# Refining an antibody against an Emticicia monooxygenase

The starting design was an antibody Fv modelled against a helical stretch and adjoining loop of antibiotic biosynthesis monooxygenase from Emticicia.

Target: MKIFLLLTGLLCFQQLAFSQNKVLEIVTIEIKEGTNKDFEDAITKAKAVISKAKGFISYEAKHCIEQENKYVFLIYWESVEAHMKGFRESDLYKEYRSFLAPFFKTPPVVQHFN

Starting design: VH: QVQLLESGAELARPGASVKLSCKASGYTFTRYAMQWVRQRPGQGLEWIGAIFLNIGRTRYSQKFKGKATLTADTSSSTASMQLSSLASEDSAVYYCAREGSGLDYWGQGTSVTVSS VL: DIQMTQSPSSLSASLGGKVTITCKANQDIYDELAWYQHKPGKGPRLLIYYASKLESGISSRFSGSGSGRDYSFSISNLEPEDAATYYCLQYAVLPYTFGGGTKLEIK

In silico complex, binder last:
């Protein structure tokens, strides 16, 4: 009974904390034609950089099935401020951006969801 | 302190080539892109191109493809731009600038004068 | 390529006054915009990045605002050393592009 109450309490606390603080950043990216493989390699290196940021939670990159040169990043942060102030104003962001910026065909679209 | 020290003024004949250098100090050279910008007399700033050292890539403004060639020597923390087939319209001040959030640190500029 | 239209091309203002300069992009640049001060014989100096963020060591008399395509830059309490040419730069996508510049004279 104590073990089950502790597990359910821990899961409930995690869900409550997650729902109160977690923010989803969606980045929509169009890349230069013919650069997909190199961009995907750059994503792997860029992910290693952003994962060091304070308040970073997780990162996924998805390739659009219908549009060959379109990607989305799904990035979870503890808050909008962790992304927009903490990360965006850091030297980590400068390094992260330098892996990806050579591939952009259009300005990336950045939006936050809760 | 981040510093970018550019090479000295160049005087060249039409049709010649010059190589401008930009020595970086005060940061990890390979972690930041190096950008090149020019200003012709009485004109605004023009972006030339960039070298992304961390992925080994260069990008050029369409106007400067075939005119400018960007290289870097990581052992000396030096970025270079070669300008080829010089003409009078290539007379300008040329800047190197580090990319951070925007172009955050700039060299002092190198004057190139092309005269017959 | 993204075009940046900067206005005005020149202006004259009095000590202690305030000036505002604008840049308009021909497409959304999502706040990836910087403002520079350029004086003869020196490299440009970064003042504002990400549309509104003050660079470290830059006076709070400089400010930036805007979003989407429309951006503004202001200098309050003008000082003699503010006489310079000012440029915006979009750095959202390569090739990066500058506005045409604004020459500020202090009377």
């Amino acid at each position: 009974m104590k073990i089950f109450l502790l597990l359910t309490g821990l899961l409930c606390f995690q869900q409550l904390a997650f729902s109160q603080n977690k923010v989803l950043e969606i980045v929509t990216i169009e890349i230069k034609e013919g650069t997909n493989k190199d961009f995907e390699d750059a994503i792997t290196k860029a992910k290693a950089v952003i994962s060091k940021a304070k308040g970073f939670i997780s990162y996924e990159a998805k390739h659009c099935i219908e549009q060959e040169n379109k990607y989305v990043f799904l990035i979870y942060w503890e808050s909008v401020e962790a992304h927009m102030k903490g990360f965006r104003e850091s030297d980590l962001y400068k390094e992260y951006r330098s892996f990806l910026a050579p591939f952009f065909k259009t300005p990336p679209v950045v939006q936050h969801f809760n | 302190q981040v510093q970018l020290l550019e090479s000295g003024a160049e005087l060249a004949r039409p049709g010649a080539s010059v190589k401008l250098s930009c020595k970086a100090s005060g940061y990890t050279f390979t972690r930041y892109a190096m950008q090149w910008v020019r200003q012709r007399p009485g004109q605004g700033l023009e972006w030339i191109g960039a070298i992304f050292l961390n992925i080994g890539r260069t990008r050029y403004s369409q106007k400067f493809k075939g005119k400018a060639t960007l290289t870097a020597d990581t052992s000396s923390s030096t970025a270079s731009m070669q300008l080829s087939s010089l003409a009078s319209e290539d007379s300008a001040v040329y800047y190197c600038a580090r990319e951070g959030s925007g172009l955050d640190y700039w060299g002092q500029g190198t004057s190139v004068t092309v005269s017959s | 390529d993204i075009q940046m239209t900067q206005s005005p091309s020149s202006l004259s203002a009095s000590l202690g006054g305030k000036v505002t300069i604008t840049c308009k992009a021909n497409q959304d640049i999502y706040d990836e915009l910087a403002w520079y001060q350029h004086k003869p014989g020196k490299g440009p100096r970064l003042l504002i990045y990400y549309a509104s963020k003050l660079e470290s060591g830059i006076s709070s008399r400089f400010s930036g605002s805007g979003s989407g395509r429309d951006y503004s830059f202001s200098i309050s309490n003008l000082e003699p050393e503010d006489a310079a040419t000012y440029y915006c730069l979009q750095y959202a996508v390569l090739p990066y592009t500058f506005g045409g510049g604004t020459k500020l004279e202090i009377k």

All structures and binding effects were computed rather than measured, and may be mistaken. Numbering is sequential along each chain. HC and LC mark the antibody's heavy and light chains, and unprefixed residues belong to the target.

CDR-H2 covered Ser98, Phe99, Pro102 and Phe103, while CDR-L3 lay along Phe104 to Pro107. Salt bridges included HC Glu99 to Arg97 and LC Glu32 to Arg88. Each mutant was built on the best design so far, called the template.

## 1. LC Asp28Arg, Tyr50Arg and Lys53Tyr

LC Asp28 grazed Pro107, LC Tyr50 touched Met84 and hydrogen-bonded to Arg88, and LC Lys53 paired with Glu89. The predicted outcome for target engagement was a large loss. No reliable pose emerged, perhaps because a salt bridge was removed and positive charge placed beside Arg88.

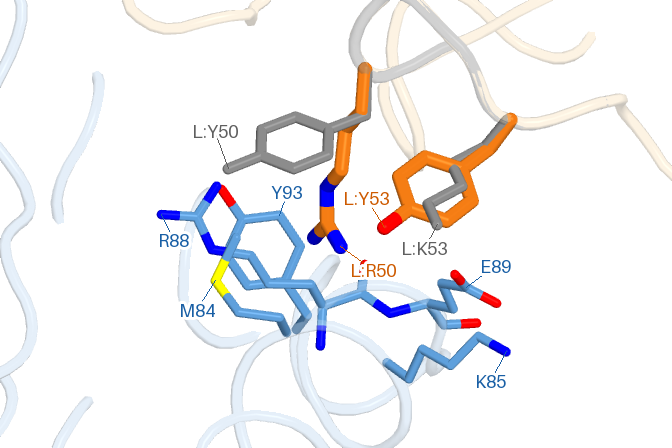
LC Tyr50Arg and Lys53Tyr overlaid on the template's pose near Arg88 and Glu89, with old side chains gray, new ones orange and target residues blue. Only one of the repeated predictions is pictured each time, with dashes for its possible hydrogen bonds; only those that persist from model to model count as bonds in the text.

## 2. HC Asn54Ser

In CDR-H2, HC Asn54 hydrogen-bonded to Ser98 and rested against Phe99. With serine there, predicted affinity fell sharply relative to the template. The complex could not be modelled confidently, leaving no contacts to explain the drop.

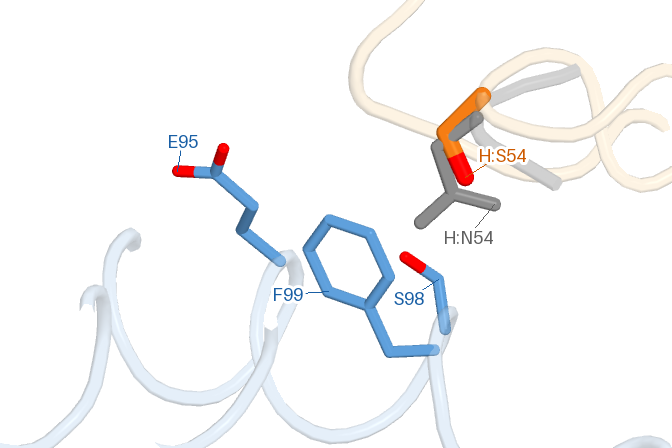
HC Asn54Ser overlaid on the template's pose near Ser98 and Phe99.

## 3. HC Asn54Leu, LC Tyr50Asn and LC Leu94Tyr

HC Asn54 and LC Tyr50 hydrogen-bonded to Ser98 and Arg88 respectively, while LC Leu94 skimmed Lys32, Ala101 and Pro102. The computed verdict was strongly detrimental. LC Tyr94 settled against Ala101 and Pro102, but HC Leu54 kept only Phe99, and LC Asn50 held only Arg88's backbone. Lost contacts around Ser98 and Arg88 probably outweighed the gains.

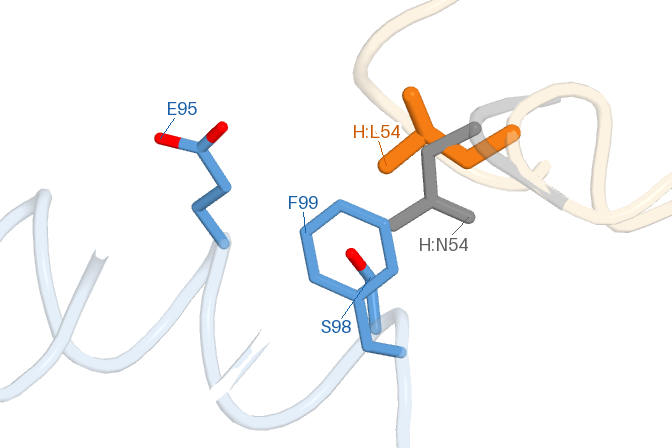
HC Asn54Leu beside Ser98 and Phe99.

## 4. HC Tyr32Lys, HC Phe52Val and LC Tyr49Leu

HC Tyr32 leaned on Lys94, HC Phe52 on Ser98 and Pro102, and framework LC Tyr49 on Glu89. Benchmarked against the template, the mutant ranked far lower for predicted binding. Its placement was uncertain. Removing three aromatic rings may have cost packing, and the new lysine may have repelled Lys94.

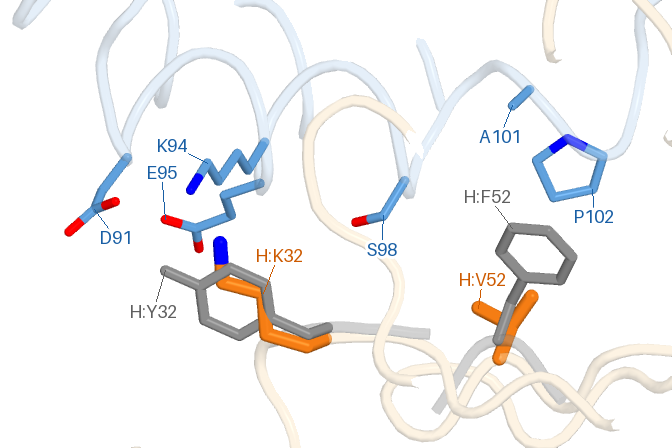
HC Phe52Val and Tyr32Lys overlaid on the template's pose near Lys94, Ser98 and Pro102.

## 5. HC Ser101Ala

HC Ser101 in CDR-H3 lightly brushed Arg88, Tyr93 and Lys94. The modelled outcome was essentially no change, and the template was retained. Alanine still only grazed Tyr93 and Lys94, suggesting that the hydroxyl had contributed little.

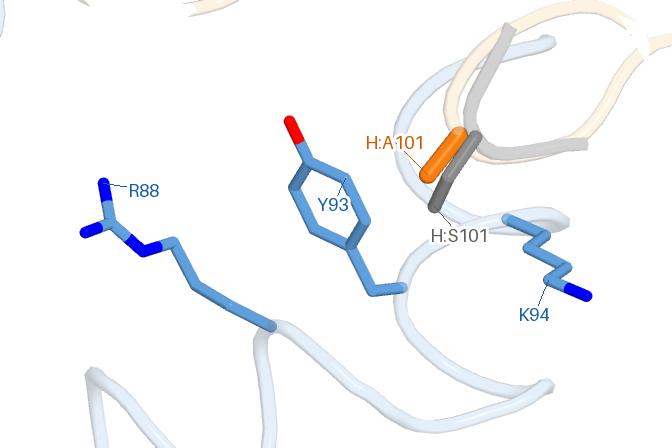
HC Ser101Ala near Arg88, Tyr93 and Lys94.

## 6. LC Tyr30Ser

LC Tyr30 in CDR-L1 lay against Pro107 and Val109. The mutant's predicted affinity roughly matched the template's, so tyrosine stayed. Serine hydrogen-bonded to Pro108's backbone, which plausibly offset the lost ring packing.

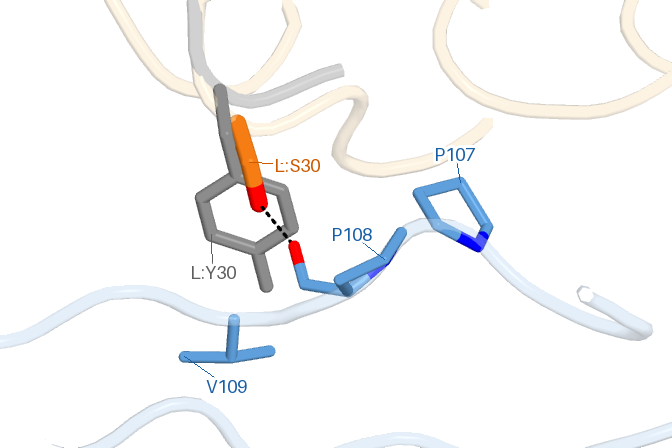
LC Tyr30Ser beside Pro107, Pro108 and Val109.

## 7. HC Arg98Leu, HC Gly100Tyr and LC Glu32Arg

HC Arg98 sat near the like-charged Lys94, which HC Gly100 just reached. LC Glu32 paired with Arg88 and hydrogen-bonded to Tyr93. The prediction judged these substitutions highly detrimental. No dependable pose resulted. Charge reversal beside Arg88 and crowding in CDR-H3 were both possible causes.

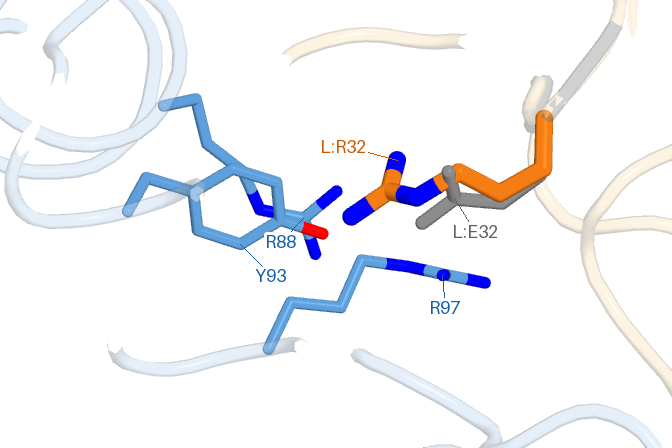
LC Glu32Arg overlaid on the template's pose near Arg88, Tyr93 and Arg97.

## 8. HC Ser101Ile

HC Ser101 made only glancing contact with Arg88, Tyr93 and Lys94. Against the template, this mutant ranked higher for predicted binding and replaced it. Isoleucine packed against Glu89 and Lys94, probably reaching their aliphatic portions as serine and alanine could not. Nearby, LC Tyr50 left Met84 and gained a hydrogen bond to Arg88's backbone, while LC Glu32 lost its bond to Tyr93.

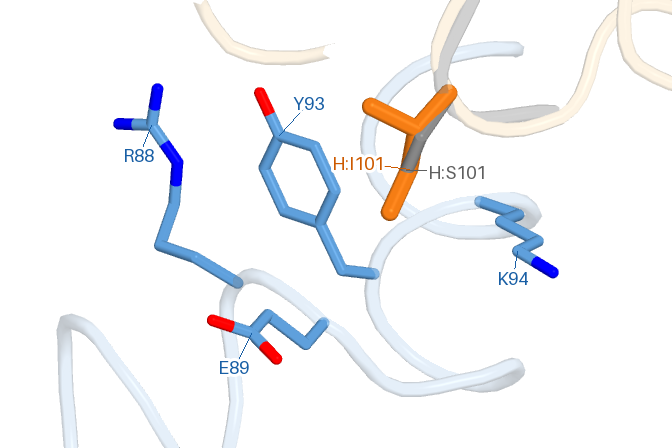
HC Ser101Ile among Arg88, Glu89, Tyr93 and Lys94.

## 9. HC Asn54Gln, HC Gly100Asp and LC Val93Thr

HC Asn54 contacted Ser98 and Phe99, HC Gly100 bordered Lys94, and LC Val93 nestled against Phe104 through Pro107. The expected outcome for engagement was a severe loss. Without a trustworthy pose the cause stayed unclear, though threonine's hydroxyl may have suited the loop poorly.

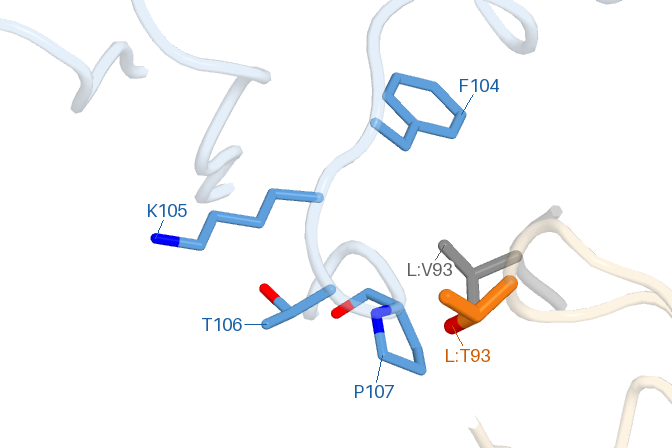
LC Val93Thr overlaid on the template's pose beside Phe104 through Pro107.

## 10. HC Arg31Lys

In the template's CDR-H1, HC Arg31 lay against Glu95 and formed a salt bridge with it. With lysine, predicted affinity increased, and the substitution was carried forward. HC Lys31 kept the packing, lost the bridge and hydrogen-bonded to Ser98 through its own backbone. Because such a bond does not require lysine, the contacts did not fully explain the gain.

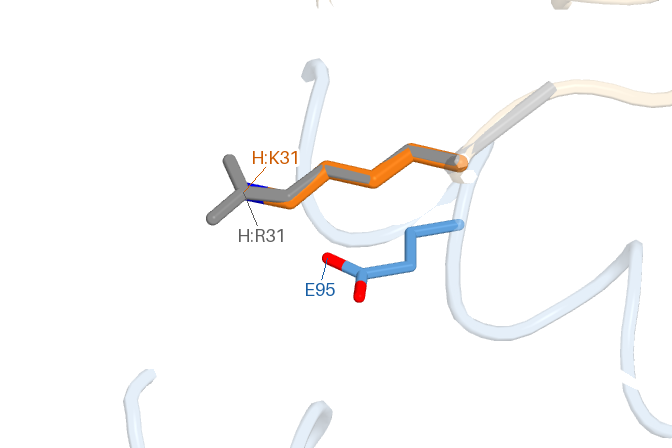
HC Arg31Lys beside Glu95.

## 11. HC Gly100Ala

HC Gly100 in CDR-H3 scarcely reached Lys94. The computed verdict on alanine was detrimental. Its methyl group met Lys94, but HC Asp104 lost its salt bridge to that lysine, HC Ile101 left Glu89, and HC Phe52 left Ser98. Even a small side chain apparently disturbed the fit.

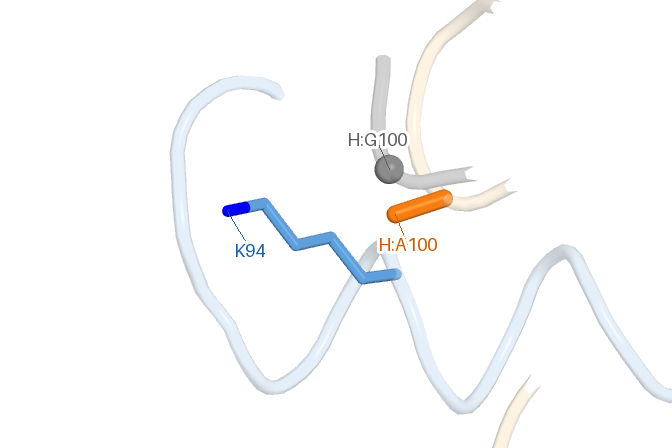
HC Gly100Ala beside Lys94.

## 12. LC Val93Asp

LC Val93 in CDR-L3 rested on Phe104, Thr106 and Pro107. Compared with the template, the mutant ranked far lower for modelled binding. It found no convincing pose, probably because a carboxylate is costly to bury against a largely nonpolar patch.

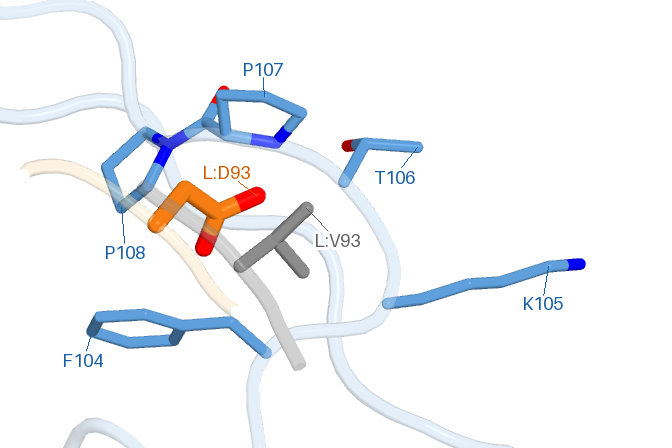
LC Val93Asp beside Phe104 through Pro108.

## 13. LC Asp28Tyr

LC Asp28 in CDR-L1 only skirted Pro107. The predicted effect on engagement was negligible, and the template stood. Tyrosine made equally faint contact, suggesting a position too peripheral to matter much.

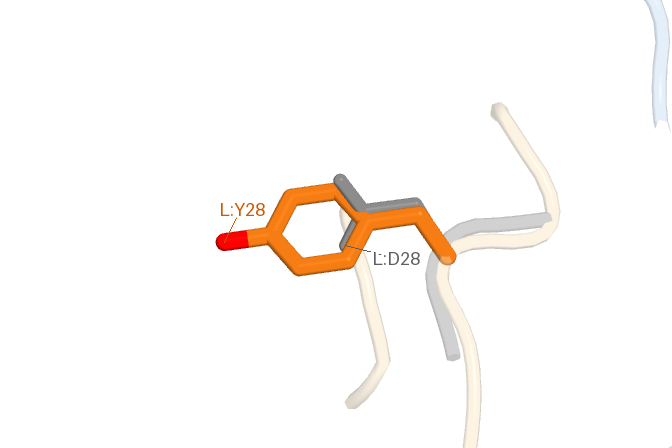
LC Asp28Tyr, with no target residue close enough to draw.

## 14. HC Gly100Gln, LC Tyr30His and LC Ala92Tyr

HC Gly100 grazed Lys94, LC Tyr30 covered Pro107 and Val109, and LC Ala92 also touched Pro107. Computed affinity decreased steeply relative to the template. The pose was unresolved, possibly because two small residues had become too bulky for their surroundings.

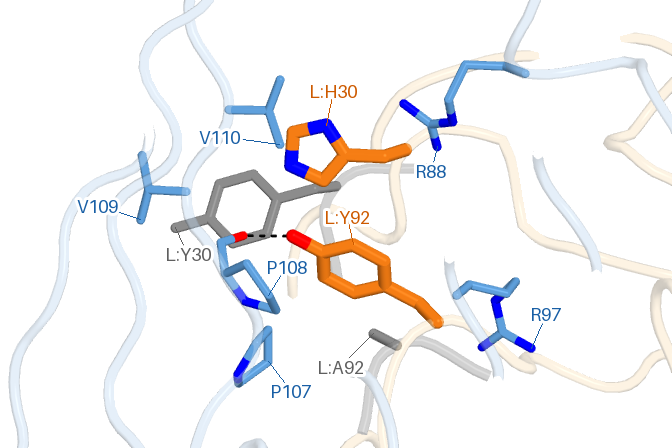
LC Ala92Tyr and Tyr30His near Arg97, Pro107 and Val109.

## 15. HC Lys31Arg, Asn54Trp and Arg59Glu

HC Lys31 touched Glu95 and, like HC Asn54, hydrogen-bonded to Ser98, while HC Arg59 bonded to Pro102's backbone. The combination was predicted to be detrimental. HC Arg31 kept the backbone bond and bridged to Glu95, and HC Glu59 paired with Lys32 but released Pro102. HC Trp54 lay on Ser98 and Phe99 without a hydrogen bond. The new salt bridges apparently could not compensate for a looser CDR-H2.

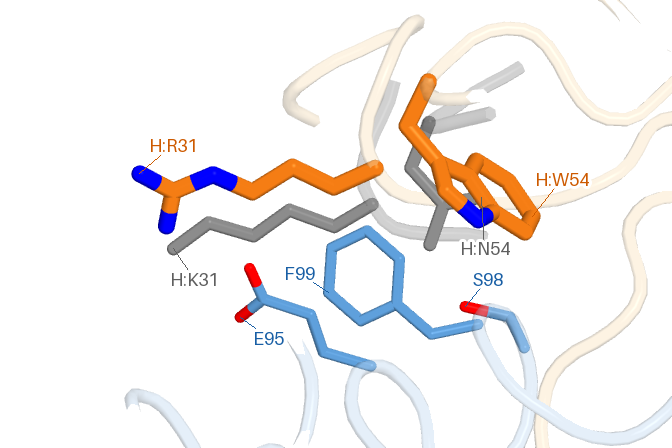
HC Asn54Trp and Lys31Arg near Glu95, Ser98 and Phe99.

## 16. HC Gly100Leu

HC Gly100 had only marginal contact with Lys94. Set against the template, the leucine mutant ranked lower for predicted binding. Leucine pressed on Lys94 and the light chain gained contacts with Arg97, but HC Tyr32 left Lys94 and CDR-H2 lost packing on Ser98. As with alanine, added bulk seemed to displace existing contacts.

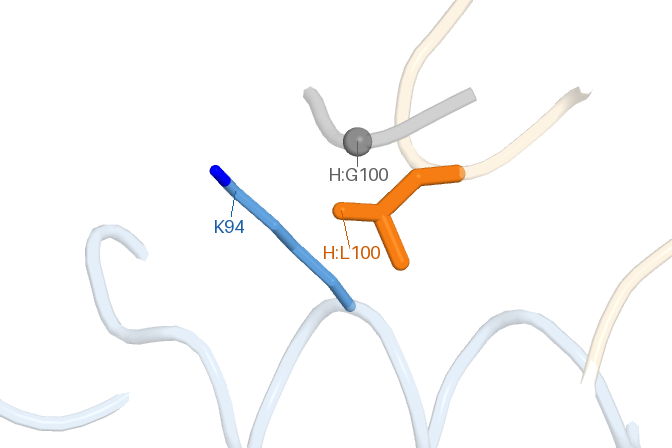
HC Gly100Leu beside Lys94.

## 17. HC Phe52Tyr, Asn54Ser and Arg57Ile

HC Phe52 covered Ser98 and Pro102, HC Asn54 contacted Ser98 and Phe99, and HC Arg57 touched Phe103 and paired with Asp38. The predicted outcome was an improvement, and the mutant became the template. HC Tyr52 preserved the ring's contacts, HC Ser54 hydrogen-bonded to both the side chain and backbone of Ser98, and HC Ile57 kept Phe103. A closer fit may have outweighed the lost salt bridges to Asp38 and Lys94. Since HC Asn54Ser had fared badly alone in the starting design, its effect seemed to depend on context, and no single substitution could be credited.

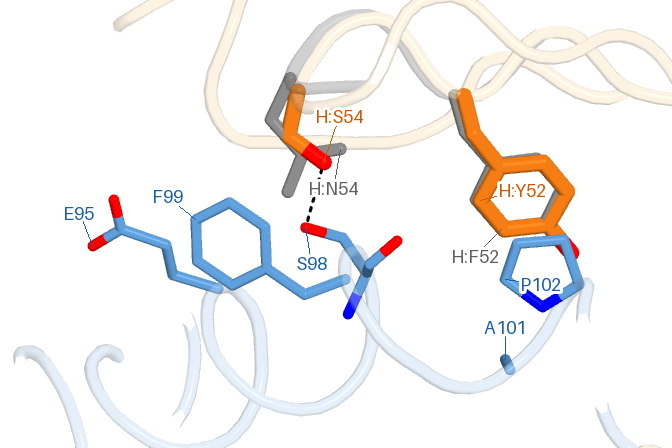
HC Asn54Ser and Phe52Tyr near Ser98, Phe99 and Pro102.

## The final design and the target's preferences

Mutant 17 was the best design, ranking far above the start for predicted binding, with a confidently modelled interface. It carried HC Arg31Lys, Phe52Tyr, Asn54Ser, Arg57Ile and Ser101Ile.

Final design: VH: QVQLLESGAELARPGASVKLSCKASGYTFTKYAMQWVRQRPGQGLEWIGAIYLSIGITRYSQKFKGKATLTADTSSSTASMQLSSLASEDSAVYYCAREGIGLDYWGQGTSVTVSS VL: DIQMTQSPSSLSASLGGKVTITCKANQDIYDELAWYQHKPGKGPRLLIYYASKLESGISSRFSGSGSGRDYSFSISNLEPEDAATYYCLQYAVLPYTFGGGTKLEIK

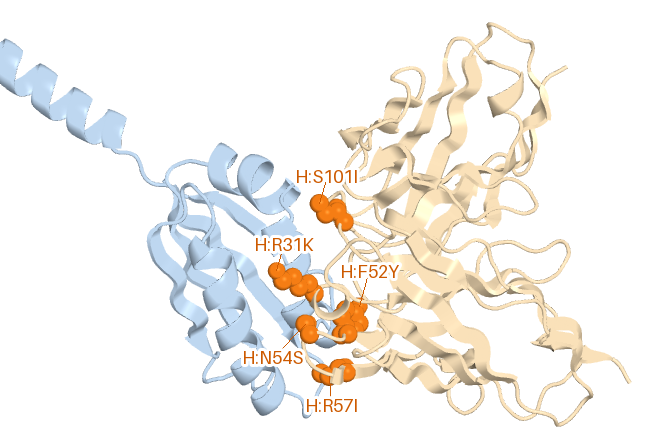
The final complex, with the target pale blue, the antibody pale orange and substituted side chains as orange spheres.

The predictions favored a branched hydrophobic residue at HC 101 against Glu89 and Lys94, and lysine over arginine at HC 31 beside Glu95. Across Ser98 to Phe103, they favored a combination: an aromatic ring at HC 52, a small hydrogen-bonding residue at HC 54 and aliphatic side chains at HC 55 and 57. The best design also retained nonpolar LC Ala92 and LC Val93 on Pro107, acidic HC Glu99 and LC Glu32 opposite Arg97 and Arg88, LC Tyr50 on Arg88, LC Lys53 opposite Glu89, and HC Arg59 on Pro102.

The predictions disfavored every tested replacement of HC Gly100, negative charge at LC 93 and HC Asn54Ser in isolation. Mutants that placed arginine near Arg88 or a larger residue at HC 54 also fared poorly, although those substitutions were only tested alongside others.